A tryptophan on one of the target's helices, flanked by aliphatic side chains, marks this site on GTP cyclohydrolase 1 from Actinomycetes. The binder is a helical miniprotein of 69 residues.

Target sequence: MTTDLAAGIRSWLTHRGLDPDDPNLADTPERVVRAWAELTAGYDQDPAAVLERTFPVERSDGMIAVTGVPFTSCCAHHLMPFTGTATIAYLPVAGAPVVGLSKLPRLLDIFAHRLQVQEQLTYQVTDALDTYLKTEGSACLVRAEHGCMTQRGVRKPGAAMLTTSVTGRFATEPELRAHLMAVHQGG

Starting binder: MSERFKEIFRNEDFSSFSAEEQEDLAIELYEEFEEDAAEGMSEEEYEDYMGYFLILTSDYMLKLIRKQR

Predicted structure:
Amino acid sequence: MTTDLAAGIRSWLTHRGLDPDDPNLADTPERVVRAWAELTAGYDQDPAAVLERTFPVERSDGMIAVTGVPFTSCCAHHLMPFTGTATIAYLPVAGAPVVGLSKLPRLLDIFAHRLQVQEQLTYQVTDALDTYLKTEGSACLVRAEHGCMTQRGVRKPGAAMLTTSVTGRFATEPELRAHLMAVHQGG
Amino acid sequence: MSERFKEIFRNEDFSSFSAEEQEDLAIELYEEFEEDAAEGMSEEEYEDYMGYFLILTSDYMLKLIRKQR
């Protein structure tokens, strides 16, 4: 598999009039293949497995959230990065066990290490939480800067795209959403 | 355009560029891609751009992802 991809890159270089044996390019095909395997490793990872181990807690009647979770992902349309932070939260069903705190950033990374659209990444996180945990709702808020947010070739530094996904009680209760936003901004 | 990026590959070892230099080139490539796409782009031109994106963004993307761990 990877040998075929490296040969494909070498052929592409030749087609463009570049010498794949040039010292500047000789390592490029294999380096590129290895890089993209790592960048898309999320396709080989299972969200269910990340969320599988849960722990009982004395109380599970409040929001569980991690904030300021950094991530980088790749735009599916032109392979440019988008980089940002996420807030990930859920409301366990009363009495239900919870996942370890490290699992929420790991869940995000599974989806971020795929070819992505920011809105889809955001929804995949809440869909996974609702599918694999016993929740009364979940939320994901993503703020990211895109290399492709330049307007007709002019970069707009500092511009960011915000996407949100809320389910269950986050969708139906405005005060819970206000609390979520306070936690997100306070993080 | 594509000739400029070919000259970079002929004359430079892109993998030895700093992360900032790699980022600047990737953004420049994207800006040229968007300008050409707005004027209409042949399938061949699109495939050429995708090859350059694939190569130019690989090291840069890895640095971004590894830095956030």

All structures and binding effects here are computed rather than measured, and may be mistaken. Each variant makes replacements in the reference, the best binder so far, and is compared with it.

## Variant 1

Q: Rate leucine 54 to threonine for predicted binding: helps, hurts, or neutral?

A: Hurts, greatly. The binder's Leu54 lies against the target's Ile9, Val32, Trp36 and Leu79, and the variant has no reliable placement. Threonine is probably too short and polar for this hydrophobic patch.

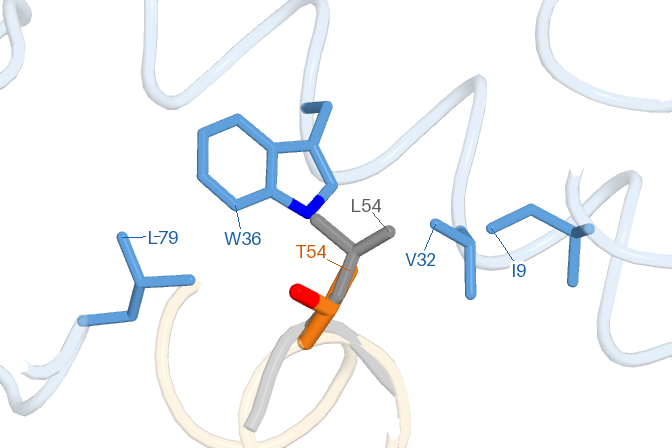
Leucine 54 to threonine (old side chain gray, new orange) beside the target's Ile9, Val32, Trp36 and Leu79 (blue). Dashes in these pictures mark polar contacts in a single prediction; the discussion ignores those that don't recur across predictions.

## Variant 2

Q: Would glutamate 23 to tyrosine, leucine 54 to methionine, serine 58 to alanine and methionine 61 to tyrosine help or hurt the modelled interaction?

A: Help, and this becomes the reference. Position 23 gains a hydrogen bond to the backbone of the target's Gly147. Met54 keeps the target's Val32 and Trp36 while reaching Leu5, and position 58 shifts from Trp36 to Val32. Tyr61 gives up the target's Cys74 and Pro81, keeps Leu39, adds Ala35 and Thr72, and hydrogen-bonds to Glu38. The credit belongs to the group.

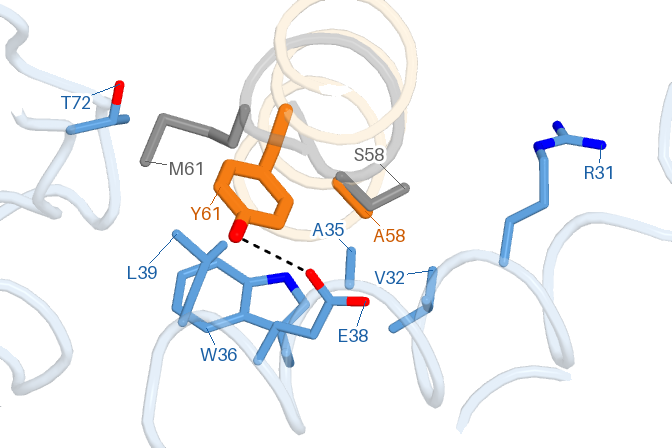
Methionine 61 to tyrosine and serine 58 to alanine, with the target's Val32, Trp36, Glu38 and Leu39.

## Variant 3

Q: Do asparagine 11 to histidine, glutamate 31 to tryptophan, methionine 50 to phenylalanine and methionine 54 to isoleucine weaken predicted binding?

A: Yes, it is weaker. His11 preserves a backbone bond to the target's Asn24, but Trp31 trades a salt bridge with the target's Arg155 for packing around Arg152. Phe50 moves from the target's His78 to Leu79, and Ile54 exchanges Leu5 for Leu79 while losing the backbone bond to Trp36. The lost polar contacts may outweigh the new packing.

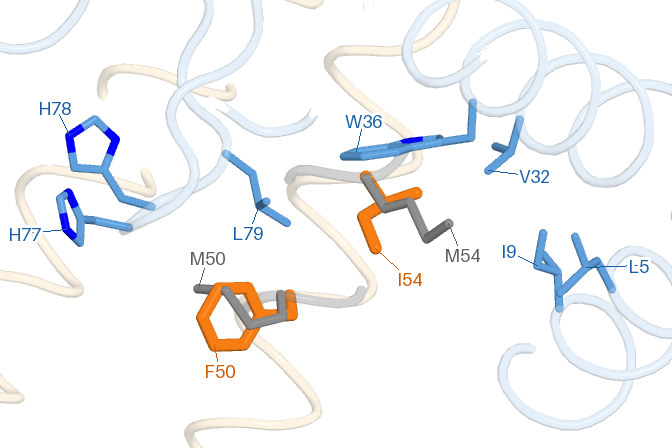
Methionine 54 to isoleucine and methionine 50 to phenylalanine, with the target's Trp36, His78 and Leu79.

## Variant 4

Q: Would lysine 6 to glutamate make a stronger or weaker candidate for binding?

A: Weaker, the prediction suggests. Lys6 has no lasting contact in the reference, whereas Glu6 forms a salt bridge with the target's Arg16. Elsewhere, the binder's Phe33 and Met50 lose the target's His78, so an attractive new charge pair need not improve the whole interface.

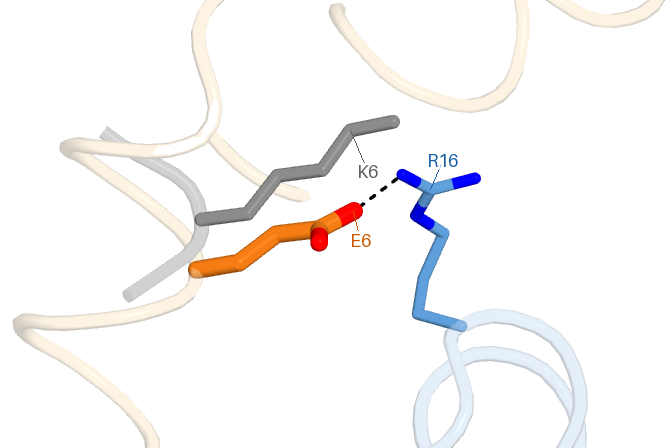
Lysine 6 to glutamate, with the target's Arg16.

## Variant 5

Q: Rate tyrosine 30 to phenylalanine, phenylalanine 53 to methionine, methionine 54 to phenylalanine and aspartate 59 to tyrosine: helps, hurts, or neutral?

A: Hurts predicted binding badly, leaving the binder's placement uncertain. The original residues meet the target's His78 and Cys148 (Tyr30), Met80 (Tyr30 and Phe53), Trp36 (Met54) and Arg31 (Asp59). With all disturbed together, none can be singled out.

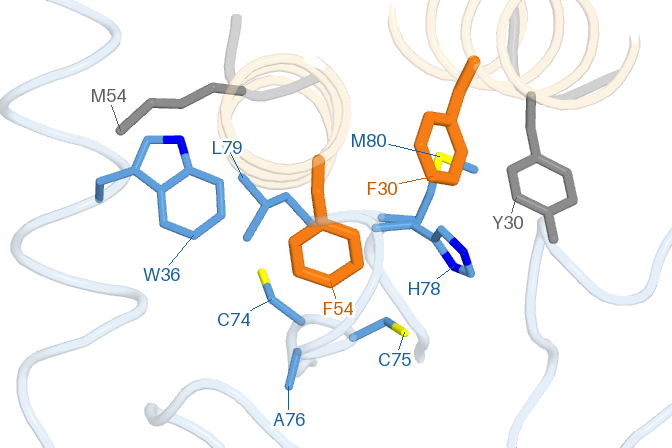
Methionine 54 to phenylalanine and tyrosine 30 to phenylalanine, laid onto the reference's pose near the target's Trp36, His78 and Met80.

## Variant 6

Q: Would methionine 54 to leucine help or hurt the computed interaction?

A: Hurt, by a wide margin. Leucine keeps the target's Trp36 and gains Leu79, but loses Leu5, Val32 and the backbone bond to Trp36. Although the starting binder accommodates leucine, methionine's flexible, unbranched chain seems to fit better among the present neighbours.

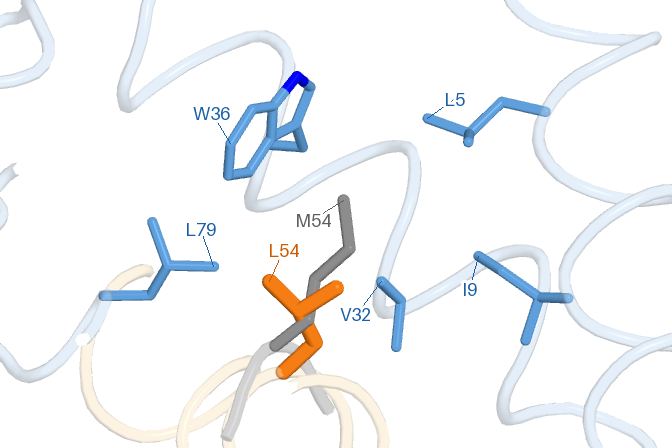
Methionine 54 to leucine, with the target's Leu5, Val32, Trp36 and Leu79.

## Variant 7

Q: Do isoleucine 27 to phenylalanine, glutamate 44 to lysine, methionine 50 to phenylalanine and aspartate 59 to tryptophan make a weaker binder?

A: Yes, weaker as modelled. Phe27 keeps the target's Arg155 but loses Gly147, and Phe50 leaves the target's His78 to graze Leu79. Lys44 brings positive charge near the target's Arg16, while Trp59 rests against Arg31 in place of a salt bridge. Poorer charge matching plausibly contributes.

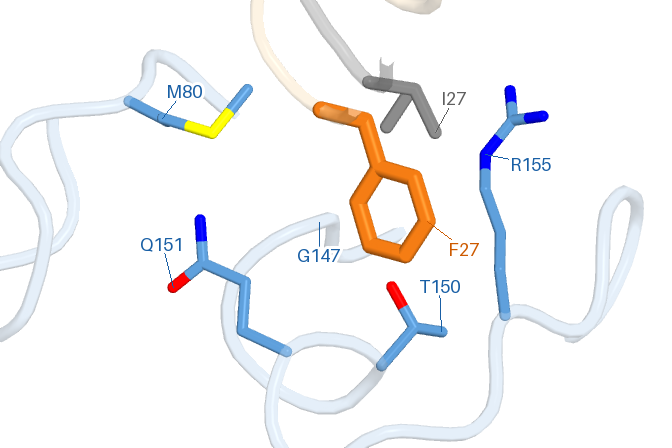
Isoleucine 27 to phenylalanine, with the target's Gly147 and Arg155.

## Variant 8

Q: Would tyrosine 23 to arginine, alanine 26 to leucine, aspartate 59 to tyrosine and tyrosine 61 to asparagine give a stronger or weaker candidate?

A: Much weaker, by prediction. Arg23 loses the bond to the target's Gly147, while Leu26 reaches the target's Pro81. Tyr59 hydrogen-bonds to the target's Thr28 but gives up the Arg31 salt bridge, and Asn61 gains Pro81 but loses Ala35 and Glu38. Their separate effects cannot be read here.

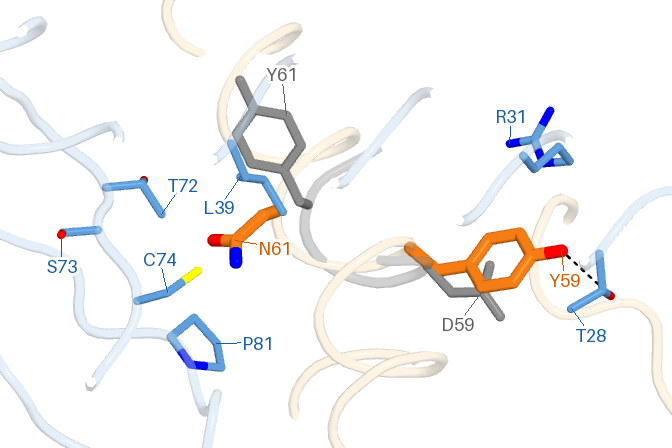
Tyrosine 61 to asparagine and aspartate 59 to tyrosine, with the target's Thr28, Arg31, Leu39 and Pro81.

## Variant 9

Q: Rate arginine 10 to aspartate, glutamate 31 to lysine, leucine 64 to methionine and arginine 69 to glutamate: helps, hurts, or neutral?

A: Hurts predicted binding severely. Asp10 only brushes the target's Leu18, against which arginine's long chain rests, and Lys31 forfeits the salt bridge to the target's Arg155. Met64 keeps the target's Thr72, while Glu69 loses a faint contact with Glu38. The charge reversals are plausible causes.

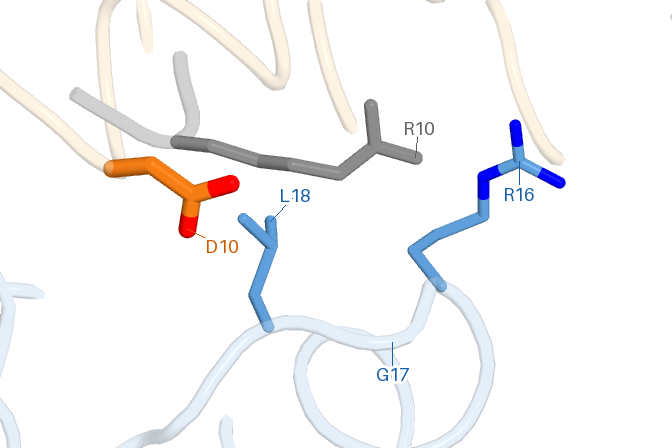
Arginine 10 to aspartate, with the target's Arg16, Gly17 and Leu18.

## Variant 10

Q: Would aspartate 59 to tyrosine alone help or hurt the modelled interaction?

A: Hurt, greatly. The binder's Asp59 pairs with the target's Arg31, and with tyrosine no dependable binding arrangement emerges. Every variant with an aromatic here has fared worse, suggesting that a ring is a poor substitute for the small acid.

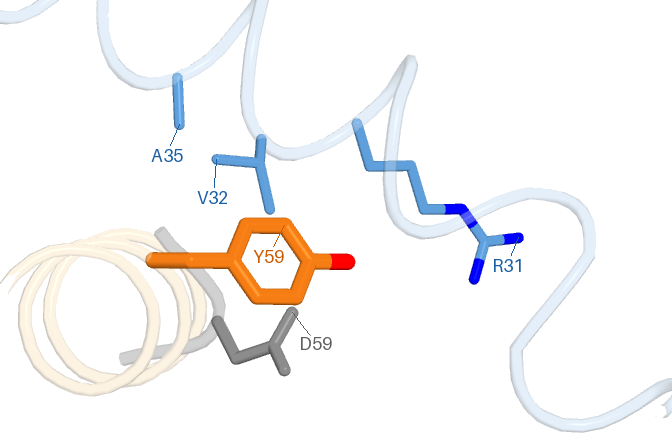
Aspartate 59 to tyrosine, with the target's Arg31, Val32 and Ala35.

## Variant 11

Q: Does isoleucine 27 to threonine make a weaker binder in the prediction?

A: Yes, far weaker, with no trustworthy placement. The binder's Ile27 sits against the target's Gly147 and Arg155. Threonine keeps the branching but is smaller and polar, so nonpolar surface probably matters here.

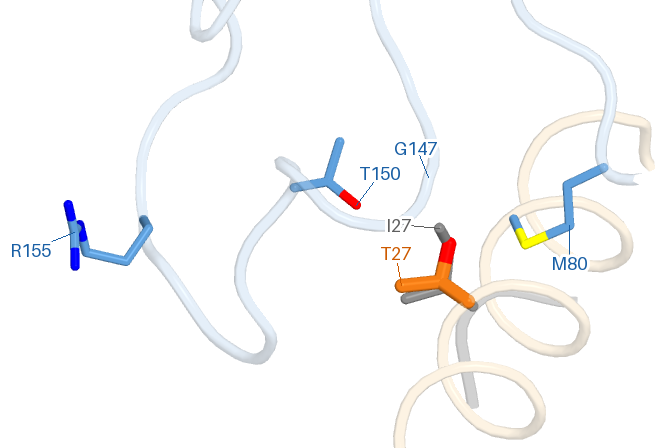
Isoleucine 27 to threonine, with the target's Gly147 and Arg155.

## Variant 12

Q: Would leucine 62 to phenylalanine make a stronger or weaker candidate?

A: Far weaker in the model. Both side chains touch the target's Arg31, Arg34 and Ala35, so local contacts do not explain it. The ring may nudge the binder, whose Tyr30 loses the target's Met80 and Cys148 while Phe33 loses His78.

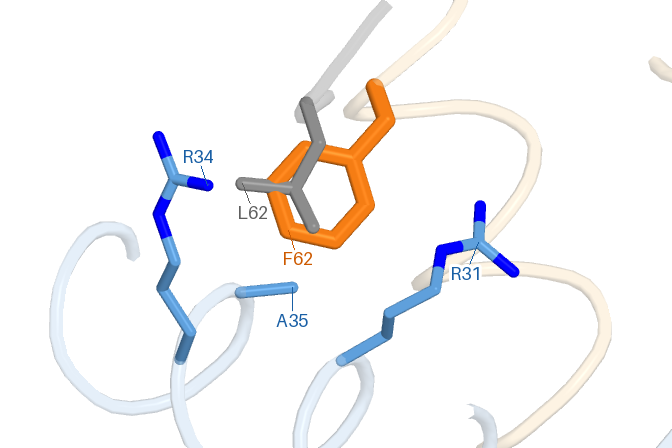
Leucine 62 to phenylalanine, with the target's Arg31, Arg34 and Ala35.

## Variant 13

Q: Rate alanine 26 to leucine alone: helps, hurts, or neutral?

A: Helps predicted binding greatly, and this becomes the reference. The binder's Ala26 hardly reaches the target's Met80, whereas Leu26 rests on Pro81, probably filling a hydrophobic gap. Elsewhere, Lys6 gains the target's Arg16 backbone and Leu18, though the binder's Glu31 loses its salt bridge. In variant 8, the accompanying replacements apparently masked this benefit.

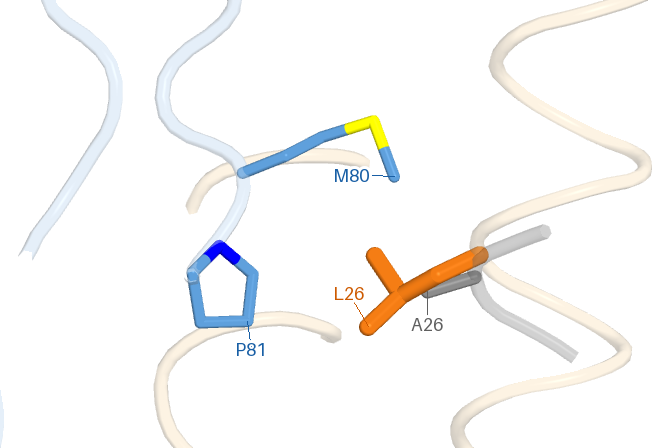
Alanine 26 to leucine, with the target's Met80 and Pro81.

## Variant 14

Q: Would phenylalanine 53 to methionine help or hurt the computed interaction?

A: Hurt, considerably. The binder's Phe53 lies against the target's Met80, but methionine finds no steady partner. Leu26 also slips from the target's Pro81 to Met80, which Tyr30 loses. The rigid ring may support this whole cluster.

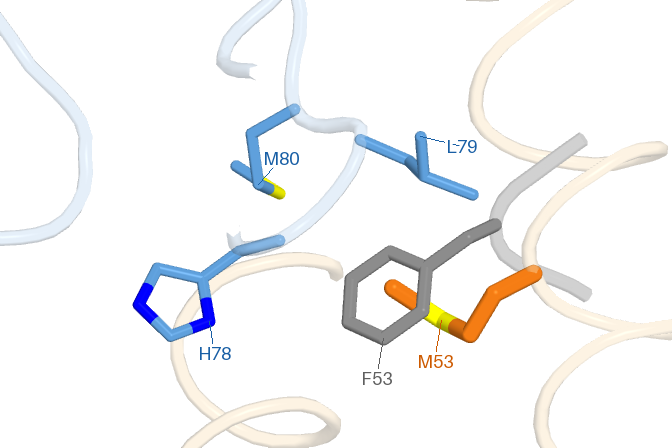
Phenylalanine 53 to methionine, with the target's His78, Leu79 and Met80.

## Variant 15

Q: Does isoleucine 65 to lysine make a weaker binder?

A: No, predicted binding is about the same, and the reference stays. Either side chain merely skims the target's Glu38, and the binder's Arg69 loses its salt bridge there. Position 65 appears peripheral in this design.

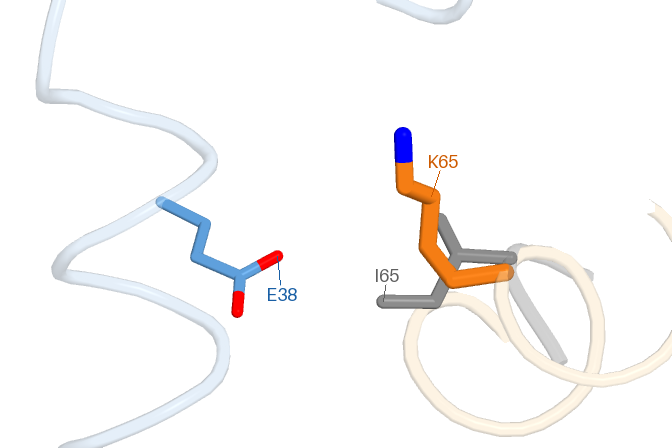
Isoleucine 65 to lysine, with the target's Glu38.

## Variant 16

Q: Would tyrosine 23 to glutamate, isoleucine 27 to glutamate, methionine 54 to leucine and alanine 58 to proline give a stronger or weaker candidate?

A: Far weaker, as computed, with no credible placement. In the reference, Tyr23 skims and Ile27 touches the target's Gly147, Met54 meets Trp36, and Ala58 meets Val32. Charge at a nonpolar contact, the return of Leu54 and a helix-disrupting proline could each contribute.

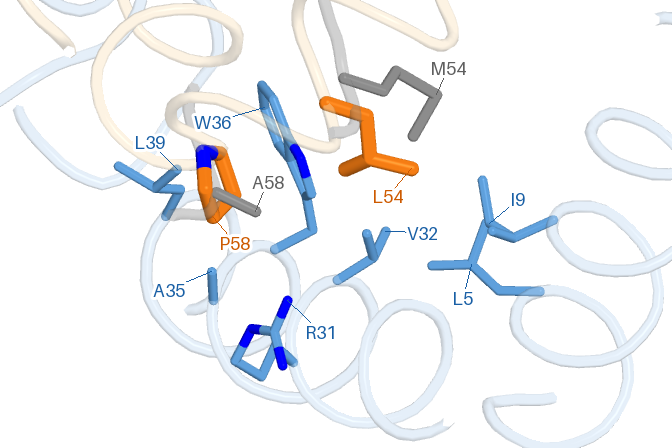
Methionine 54 to leucine and alanine 58 to proline, laid onto the reference's pose near the target's Val32 and Trp36.

## Variant 17

Q: Rate tyrosine 52 to tryptophan, methionine 54 to tyrosine, tyrosine 60 to valine and isoleucine 65 to valine: helps, hurts, or neutral?

A: Hurts predicted binding greatly. Trp52 spreads from the target's Trp12 to Leu13, Arg16 and Leu18. Tyr54 adds the target's Leu79 but loses the backbone bond to Trp36, Val60 keeps Pro81, and Val65 meets Thr72. The binder's Leu26 loses the target's Pro81, so the larger rings may be displacing useful contacts.

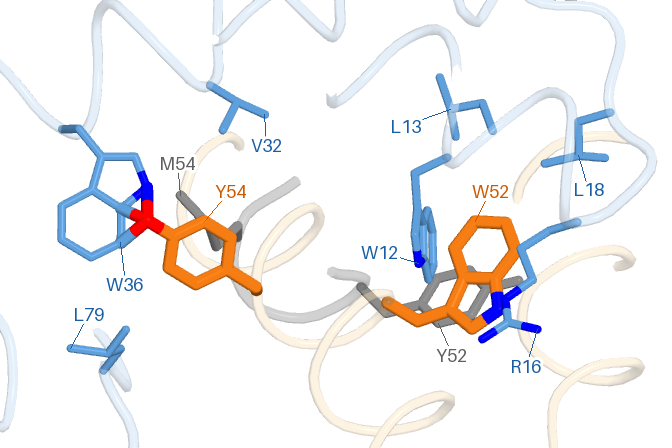
Methionine 54 to tyrosine and tyrosine 52 to tryptophan, with the target's Trp12, Arg16, Trp36 and Leu79.

## What the target wants

Variant 13 is the best overall, predicted to bind far better than the start. It carries Tyr23, Leu26, Met54, Ala58 and Tyr61.

Final binder: MSERFKEIFRNEDFSSFSAEEQYDLLIELYEEFEEDAAEGMSEEEYEDYMGYFMILTADYYLKLIRKQR

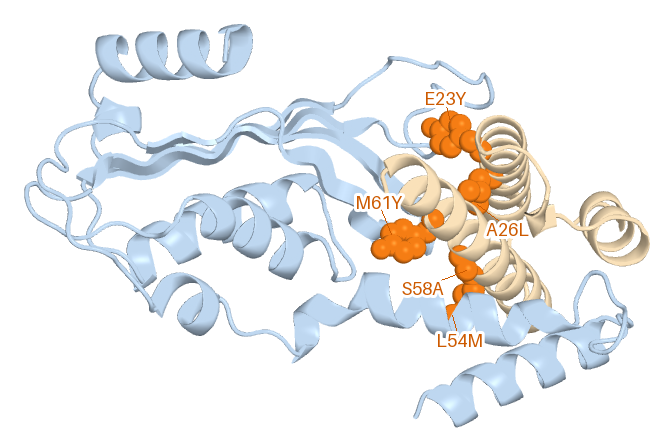
The final complex, with the target pale blue, the binder pale orange and side chains that differ from the start as orange spheres.

The predictions favor a well-fitted hydrophobic interface. On the binder, that means flexible methionine at 54 against the target's Trp36, leucine at 26 against Pro81, isoleucine at 27 against Gly147, an aromatic ring at 53 against Met80, and leucine at 62 against Arg31 and Ala35. They also favor a small acid at 59 to pair with the target's Arg31. The binder's Tyr23, Tyr30, Ala58 and Tyr61 belong to the best design but are never tested singly, while position 65 tolerates lysine.

The predictions discourage threonine at binder positions 27 and 54, aromatics at 59, phenylalanine at 62 and glutamate at 6. Extra bulk or a new salt bridge seems worthwhile only when the rest of the interface stays well seated.